# Editing a minibinder against a DUF7878 domain-containing protein

The surface covered by this binder combined helices and loops of a DUF7878 domain-containing protein. It offered a patch of nonpolar side chains, a loop with exposed backbone groups, and both acidic and basic residues around the edges. The binder was a helical miniprotein of 83 residues. All structures and binding effects described here were computed by a model, not measured.

Target sequence: MGSARGDQALKFACRNFGAPDLRRRGLTASSAPVAVLLVDIEADLAISDGSRTLWNEERFPVAELARALSLWLRLPDGERGNFTFDSMTYDVLGAVRITASDEGWQVGSVFAADAPIPPVTWESLLPELVDFIEEVRDRVTALGINPDFIPGF

Starting binder sequence: MTPVEQMIKNFILFLLSEATPNFIEDFLADRVRGAEAYFEEDAARRGLTLEEARGTPAGHEYRLAVSALEMFQEMRREEGLSN

Modelled complex:
Amino acid sequence: MGSARGDQALKFACRNFGAPDLRRRGLTASSAPVAVLLVDIEADLAISDGSRTLWNEERFPVAELARALSLWLRLPDGERGNFTFDSMTYDVLGAVRITASDEGWQVGSVFAADAPIPPVTWESLLPELVDFIEEVRDRVTALGINPDFIPGF
Amino acid sequence: MTPVEQMIKNFILFLLSEATPNFIEDFLADRVRGAEAYFEEDAARRGLTLEEARGTPAGHEYRLAVSALEMFQEMRREEGLSN
């Protein structure tokens, strides 16, 4: 028997994290353009509610997403608005969306419009977004890359 | 220009703000080779020919990588970009 949906935290999980073009070209963190870092750093990204995977995508630009989320979270509360991932290399606007509603915050994707995730509270969502951003920064650091292009908390 | 073409152009302009045209062309060519290899491996895992797999995410990614390289090469020809 599952718990009430409003009680479950969303999870952003990365698998197969890497930077394949940087490795092939012998680039270092100090020599790689930010545009290269944003498009080369990839992982298999999954979003789940603890009971099931709600959305997943292979070789997703997770550094670009993390940077976009970090910049969005740094906006003042009255100016933040909704989040729509606008990628330089992922040609569908809204592969990740976070929108306010009367019932809370809806995390979704244009790829999964038929099975929307029930809204969650900001109190439960914010820590997961921060955890995702910090996980990506840690993984970037483990690759030998300075994570500063993704602002931290 | 289509929205996809504008996205690719914006990416190329960002690269040009940080790197030389020779570096960018080499980088984009490497991405085409990597995307092609992945597309071939993914099609094989699915039991598909490349033609049958064209519409998969891997096939789409490969075509985007090709489009970016081709757009940059055309920009170099038209604008005389040099290293």
């Amino acid at each position: 028997m599952g718990s009430a949906r409003g009680d479950q935290a969303l999870k952003f999980a990365c698998r197969n994290f890497g930077a394949p073009d940087l490795r092939r070209r012998g680039l270092t963190a100090s020599s790689a353009p930010v545009a290269v870092l944003l498009v080369d750093i990839e992982a298999d990204l999954a979003i789940s509610d603890g009971s099931r995977t709600l959305w997943n995508e292979e070789r997703f630009p997770v550094a670009e997403l993390a940077r976009a989320l970090s910049l969005w979270l740094r906006l003042p509360d009255g100016e933040r608005g909704n989040f729509t991932f606008d990628s330089m290399t992922y040609d569908v606007l809204g592969a990740v969306r976070i929108t306010a509603s009367d019932e809370g915050w809806q995390v979704g994707s244009v790829f999964a419009a038929d099975a929307p995730i029930p809204p969650v509270t900001w109190e439960s969502l914010l820590p997961e977004l921060v955890d995702f951003i910090e996980e990506v920064r840690d993984r970037v650091t483990a690759l030998g890359i300075n994570p500063d292009f993704i602002p931290g908390f | 220009m289509t929205p996809v073409e504008q996205m690719i152009k914006n990416f190329i302009l960002f690269l040009l703000s940080e790197a030389t045209p020779n570096f960018i062309e080499d980088f984009l060519a490497d991405r085409v080779r990597g995307a092609e290899a992945y597309f071939e491996e993914d099609a094989a895992r699915r039991g598909l020919t490349l033609e049958e797999a064209r519409g998969t995410p891997a096939g789409h990614e490969y075509r985007l990588a090709v489009s970016a390289l081709e757009m940059f090469q055309e920009m170099r020809r038209e604008e005389g970009l040099s290293n």

In the starting model, the binder's first helix lay against target Ala35, Met88 and their neighbours. Its second helix ran past target Arg25, Val36 and Val39 toward Glu58, and its third met target Arg59 and Asp91. Each step was compared with the baseline, meaning the best design up to that point.

## Step 1: F14L and L15I

Together, F14L and L15I in the first helix were predicted to be severely damaging. Binder Phe14 had rested against target Val34, Ala35 and Met88, and binder Leu15 against Ala35. The variant could not be placed reliably on the target, so its new contacts were unknown.

Both edits kept nonpolar character but changed shape: leucine lacks the flat ring of phenylalanine, and isoleucine branches closer to the backbone than leucine does. Either change might have spoiled the fit. The starting design remained the baseline.

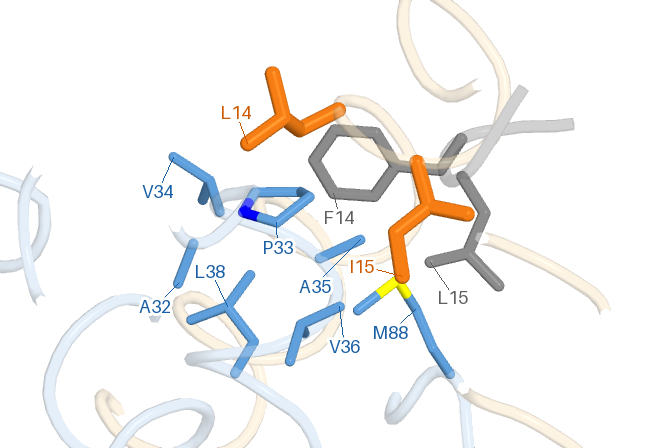
F14L and L15I laid onto the baseline's pose near target Val34, Ala35 and Met88, with old side chains in gray, new ones in orange and target residues in blue. In every panel, a dashed line is a polar contact in that particular model; a bond that most other predictions lack is treated as absent in the text.

## Step 2: E61Q

E61Q, in the third helix, was predicted to be tolerated, with little change in binding. Binder Glu61 had formed a salt bridge with target Arg59, whereas the neutral Gln61 only grazed target Thr89. Elsewhere, binder Asp30 lost its close packing with target Arg25.

Glutamine has nearly the shape of glutamate, so the edit mainly removed a charge. That salt bridge apparently contributed little, as is common when water competes for both partners. The edit was not carried forward.

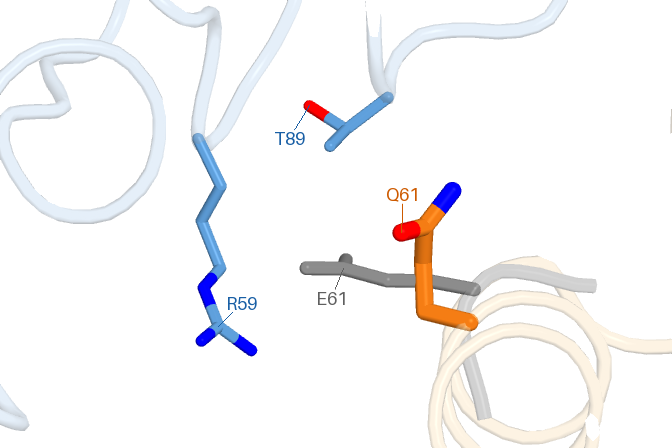
E61Q shown with target Arg59 and Thr89.

## Step 3: F27I and Y38E

Predicted affinity was far lower with F27I and Y38E, both in the second helix. Binder Phe27 had lain among target Asp21, Arg25, Val36 and Val39. Binder Tyr38 had hydrogen-bonded to target Glu58 and leaned on Arg59. No dependable arrangement of the complex emerged for the variant.

Isoleucine may have covered too little surface, and a glutamate at position 38 may have been repelled by target Glu58. The pair could not distinguish these explanations, and both edits were dropped.

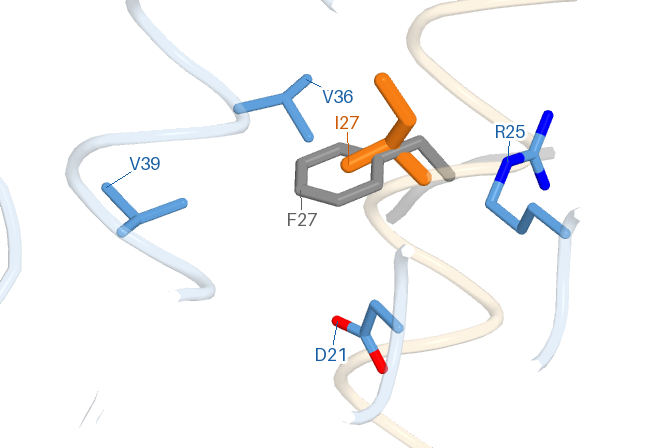
F27I laid onto the baseline's pose, with target Asp21, Arg25, Val36 and Val39.

## Step 4: L48Q

L48Q left predicted binding essentially unchanged. This position sat in a binder loop, where neither leucine nor glutamine made persistent contact with the target. A polar side chain generally suits a loop facing water, but here it had no target partner to gain or lose. The baseline kept Leu48.

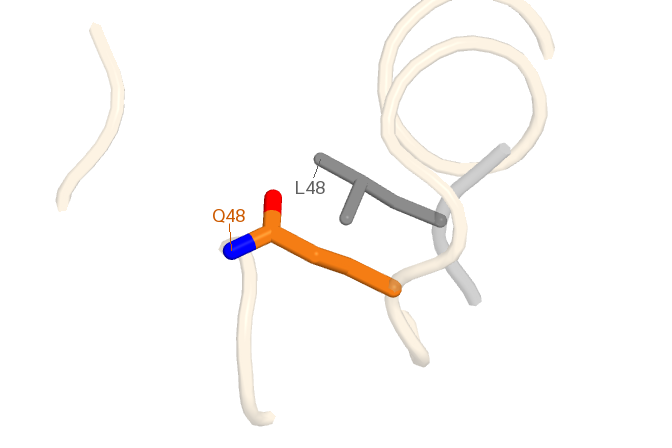
L48Q, with no target residue near enough to be drawn.

## Step 5: L15V and F27V

The combination of L15V in the first helix and F27V in the second was predicted to destabilize the complex greatly. The original side chains had touched target Ala35 from position 15, and target Asp21, Arg25, Val36 and Val39 from position 27. With the valines, the model found no convincing way to seat the binder.

Valine is shorter than either original residue and less favourable in a helix, so lost packing and less stable helices were both plausible causes. Binder positions 15 and 27 had now each appeared in damaging pairs, but neither had been changed alone. The baseline stood.

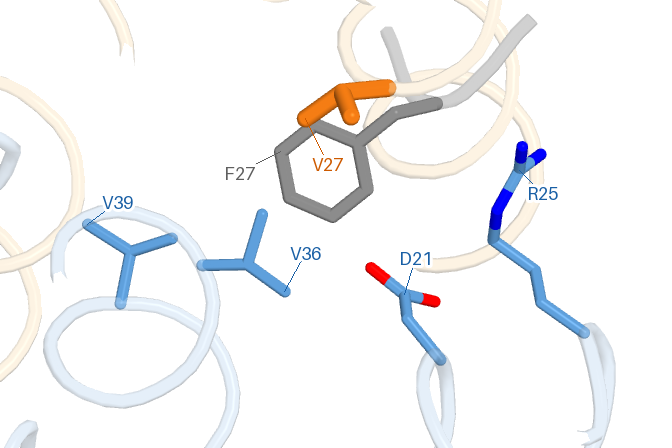
F27V laid onto the baseline's pose, beside target Asp21, Arg25, Val36 and Val39.

## Step 6: F14V and D30Q

F14V in the first helix, combined with D30Q in the second, was predicted to strengthen binding. Binder Val14 only brushed target Ala35, giving up the contacts that the ring had made with Val34 and Met88. Binder Gln30 lay against target Arg24, replacing the salt bridge from Asp30 to Arg25. Meanwhile, binder Asp26 gained salt bridges to both arginines.

The large ring at position 14 was evidently dispensable in this setting. Removing it may have let the binder settle differently, while Asp26 took over the charge pairing, but the gain could not be assigned to either edit. Both entered the new baseline.

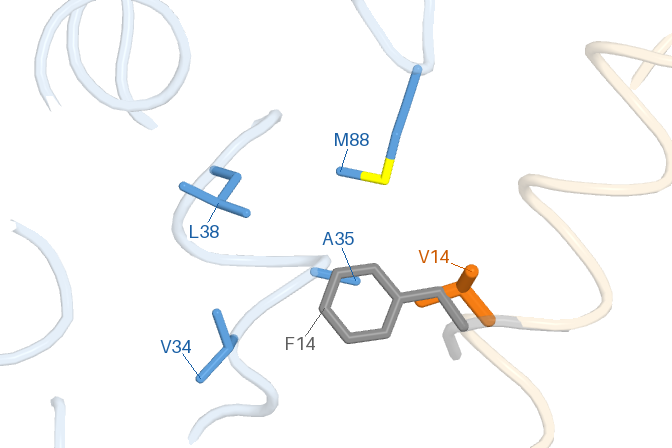
F14V with target Val34, Ala35, Leu38 and Met88.

## Step 7: E18I

E18I, in the first helix, was predicted to be advantageous. Binder Glu18 had touched target Pro33 and hydrogen-bonded to the backbone of Val34 and Ala35. Ile18 kept only the proline contact. Farther along the helix, binder Val4 reached target Leu93, and binder Met7 traded target Thr89 and Asp91 for Asp86 and Ser87. Binder Phe11 also left target Thr89.

A nonpolar side chain suits the face of a proline ring, whereas a glutamate must shed water to approach it. Avoiding that cost, along with the rearranged contacts, may have outweighed the lost hydrogen bonds. Ile18 joined the baseline.

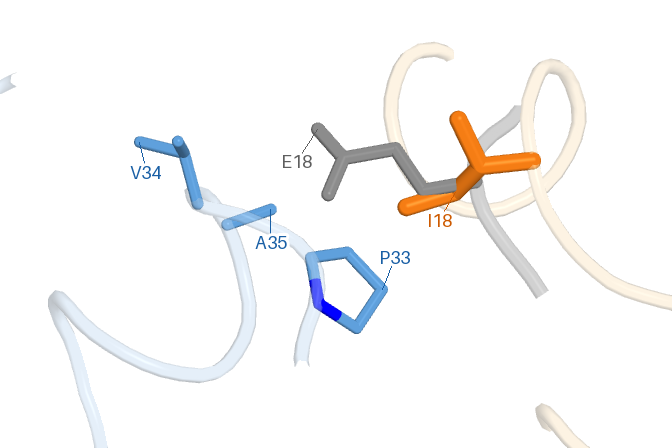
E18I beside target Pro33, Val34 and Ala35.

## Step 8: F11M

A large drop in predicted affinity followed F11M in the first helix. Binder Phe11 had spanned target Ala35, Val39 and Met88, but Met11 reached only Met88. Elsewhere, binder Leu15 met target Pro33, binder Asp26 gained a salt bridge to target Arg25, and binder Phe27 exchanged target Arg25 for Asp21.

The broad, rigid ring seemed to bridge the target's helix and loop in a way that a slender, flexible chain could not. Phe11 was retained.

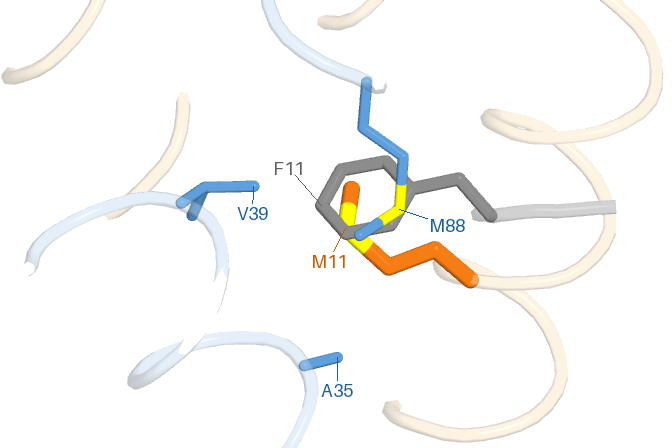
F11M with target Ala35, Val39 and Met88.

## Step 9: R45V

R45V, in the second helix, was predicted to weaken binding sharply. In the baseline, binder Arg45 formed a salt bridge with target Glu58, while the short, uncharged Val45 made no lasting contact with the target.

Binder Asp42 had also been close to that glutamate in the starting model, so the arginine may have offset repulsion between the acids. Valine's poor fit to helices could have added to the loss. The edit was discarded.

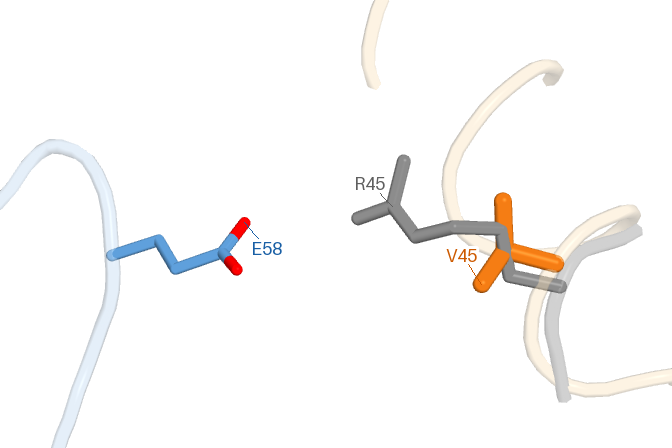
R45V shown with target Glu58.

## Step 10: R63L

With R63L in the third helix, predicted affinity was lower. Binder Arg63 had lain along target Asp91 and formed a salt bridge with it, whereas Leu63 scarcely reached it. Binder Asp26 gained a salt bridge to target Arg25, and binder Phe27 moved from target Arg25 toward Asp21 and Val39.

Those gains apparently did not compensate for taking a positive partner away from the target's aspartate. The baseline kept Arg63.

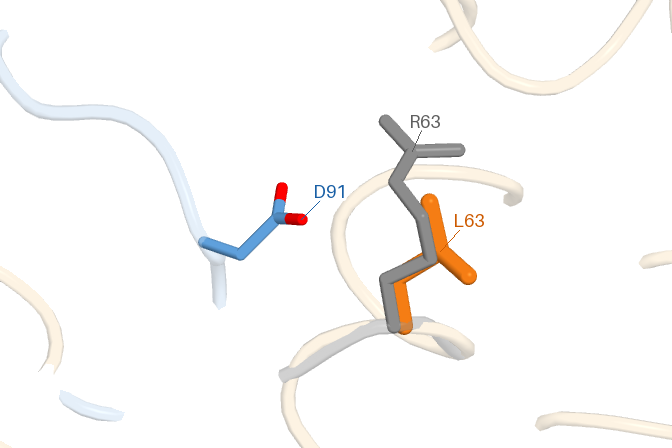
R63L shown with target Asp91.

## Step 11: Q30D

Q30D, which restored the starting residue in the second helix, was predicted to stabilize the complex. In the current baseline, binder Gln30 hydrogen-bonded to target Arg25. Asp30 instead formed salt bridges with both Arg24 and Arg25, a natural match between a carboxylate and a basic patch.

This hinted that F14V had supplied the gain in step 6, although the arrival of Ile18 in between made the comparison indirect. The new baseline carried Val14, Ile18 and Asp30.

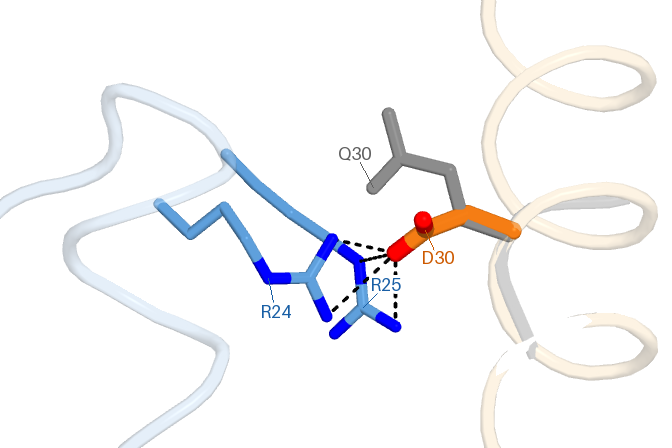
Q30D beside target Arg24 and Arg25.

## Step 12: I18E

Another reversion, I18E in the first helix, was predicted to be strongly damaging. Binder Glu18 still touched target Pro33 and recovered its hydrogen bonds to the backbone of Val34 and Ala35, but the binder shifted on the target. Its Met7 returned from target Asp86 and Ser87 to Thr89 and Asp91, its Phe11 regained Thr89, and its Val4 lost Leu93.

These changes mirrored step 7, suggesting that position 18 influenced how the whole first helix was seated. Added hydrogen bonds did not guarantee stronger predicted binding. Ile18 stayed.

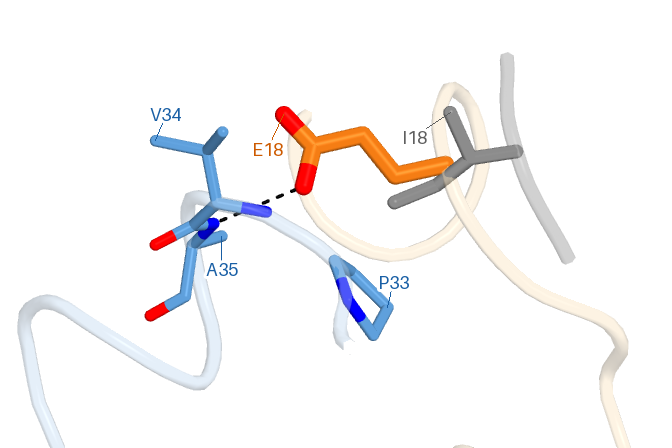
I18E with target Pro33, Val34 and Ala35.

## Step 13: M7L and E61A

M7L in the first helix and E61A in the third were together predicted to be tolerated, with no clear gain or loss. Binder Leu7 kept target Met88 but lost Asp86 and Ser87. Binder Ala61 kept target Tyr90 but lost Thr89 and the salt bridge to Arg59. A new salt bridge joined binder Arg31 to target Asp40.

As in step 2, the charge at position 61 appeared dispensable, though the new pairing could have masked a loss. Neither edit was adopted.

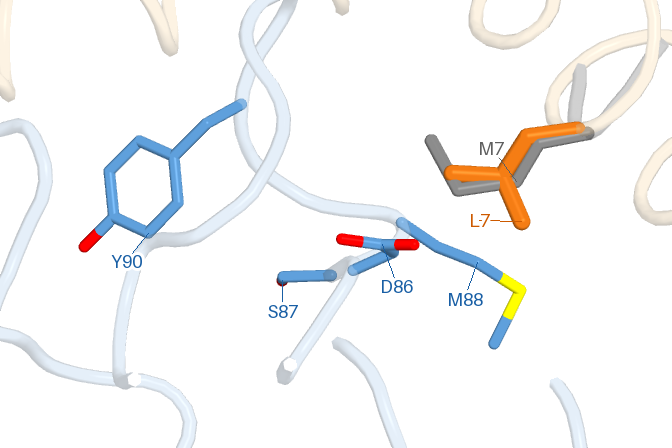
M7L near target Asp86, Ser87, Met88 and Tyr90.

## Step 14: H60L and L64D

Making H60L and L64D together in the third helix was predicted to destabilize the complex severely. Binder His60 had nestled against target Tyr90, Val92 and Phe111, and had hydrogen-bonded to Asp91 through both its side chain and its backbone. Binder Leu64 had covered the target loop from Met88 to Asp91. The variant's position on the target was too uncertain to read contacts from.

Leucine cannot make histidine's side-chain hydrogen bond, and Asp64 would bring a negative charge near target Asp91. Either or both could explain the result. The baseline was unchanged.

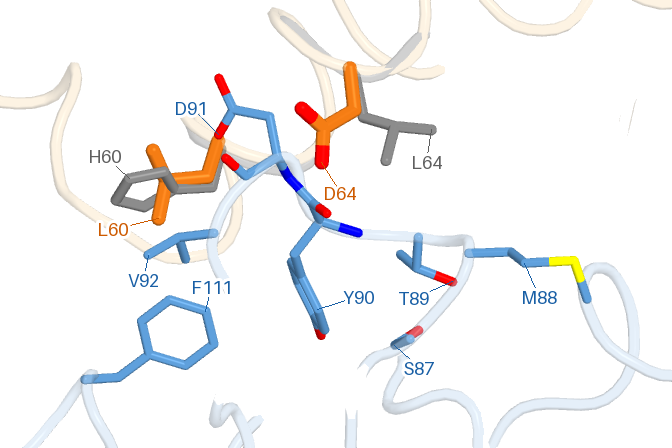
H60L and L64D laid onto the baseline's pose, with target Ser87 through Val92 and Phe111.

## Step 15: L64N

L64N, in the third helix, made no appreciable difference to predicted affinity. Like the leucine, binder Asn64 lay against target Thr89, Tyr90 and Asp91, and it added hydrogen bonds to the backbone of Met88 and Thr89. Binder His60 also gained packing with target Asp91.

The neutral amide seemed to replace nonpolar contact with hydrogen bonding at little net cost. Polarity at position 64 was therefore unlikely to explain step 14 by itself, leaving the added charge or the loss of His60 as candidates. Leu64 remained in the baseline.

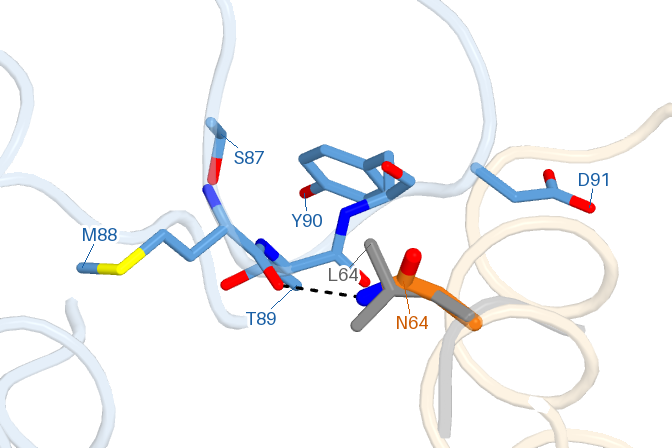
L64N alongside target Ser87, Met88, Thr89, Tyr90 and Asp91.

## Step 16: M7L

On its own, M7L was predicted to be neutral for binding. Binder Leu7, in the first helix, preserved the methionine's contacts with target Asp86 and Met88 and lost only Ser87.

Either nonpolar side chain seemed adequate here. The result also suggested that step 13 had not concealed a large gain from M7L cancelled by E61A. Met7 was kept.

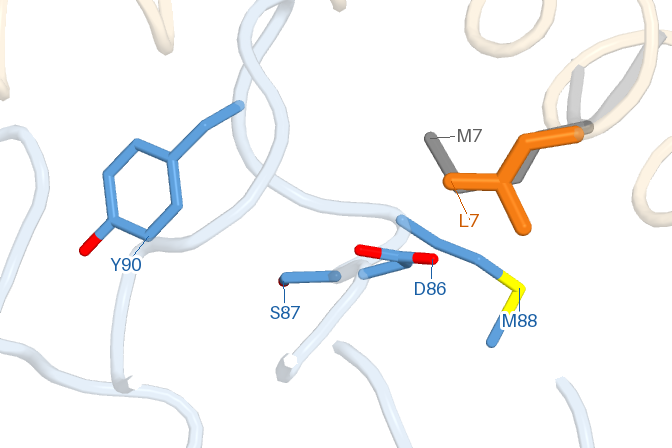
M7L with target Asp86, Ser87, Met88 and Tyr90.

## Step 17: F11L

F11L, in the first helix, was predicted to weaken binding greatly. Binder Leu11 touched target Met88 but no longer reached Ala35 or Val39, although binder Pro3 gained contact with target Leu93.

Methionine had lost the same contacts in step 8. Both results suggested that nonpolar character was insufficient at position 11, and that the ring's size and shape mattered. The edit was not carried forward.

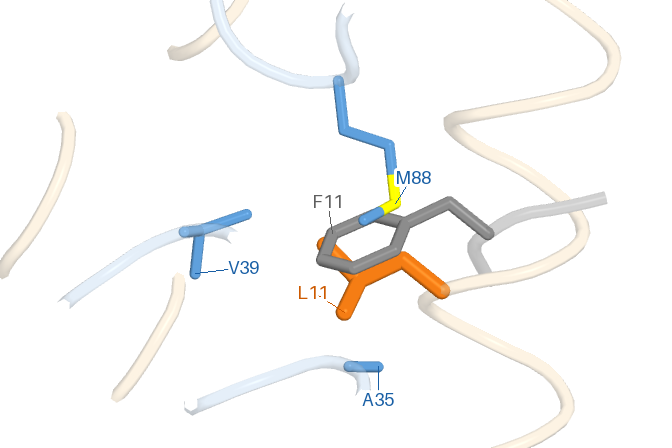
F11L with target Ala35, Val39 and Met88.

## The final design

The best design overall was the baseline established in step 11. It differed from the start by F14V and E18I, since position 30 had returned to aspartate. Its predicted binding was far stronger than that of the starting design, and its interface was modelled with confidence.

Final binder sequence: MTPVEQMIKNFILVLLSIATPNFIEDFLADRVRGAEAYFEEDAARRGLTLEEARGTPAGHEYRLAVSALEMFQEMRREEGLSN

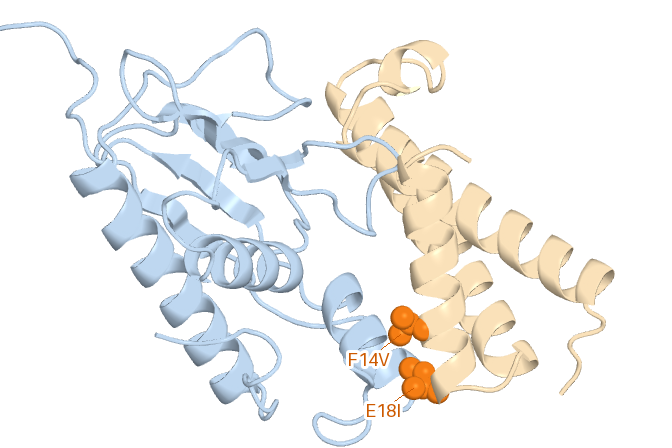
The final complex, with the target in pale blue, the binder in pale orange and the side chains that differ from the start as orange spheres.

## What this target wanted from a binder

On the nonpolar patch, the predictions favored phenylalanine at binder position 11, spanning target Ala35, Val39 and Met88, and disfavored methionine or leucine there. They favored isoleucine over glutamate at position 18, beside target Pro33. The best design carried a small valine at position 14, though that edit was never compared alone with its baseline.

Around the edges, the predictions favored specific charge pairs: binder Asp30 with target Arg24 and Arg25, binder Arg45 with target Glu58, and binder Arg63 with target Asp91. The neutral replacements tried at these positions gave lower predicted affinity than the charged residues. By contrast, binder position 61 accepted losing its charge, position 7 accepted leucine, position 48 glutamine and position 64 asparagine.

Binder Leu15, Phe27, Tyr38 and His60 were changed only in pairs of edits predicted to be very damaging, so their individual importance remained unresolved. The cautious reading of the predictions was to preserve them, and to avoid placing further acidic side chains near target Glu58 or Asp91.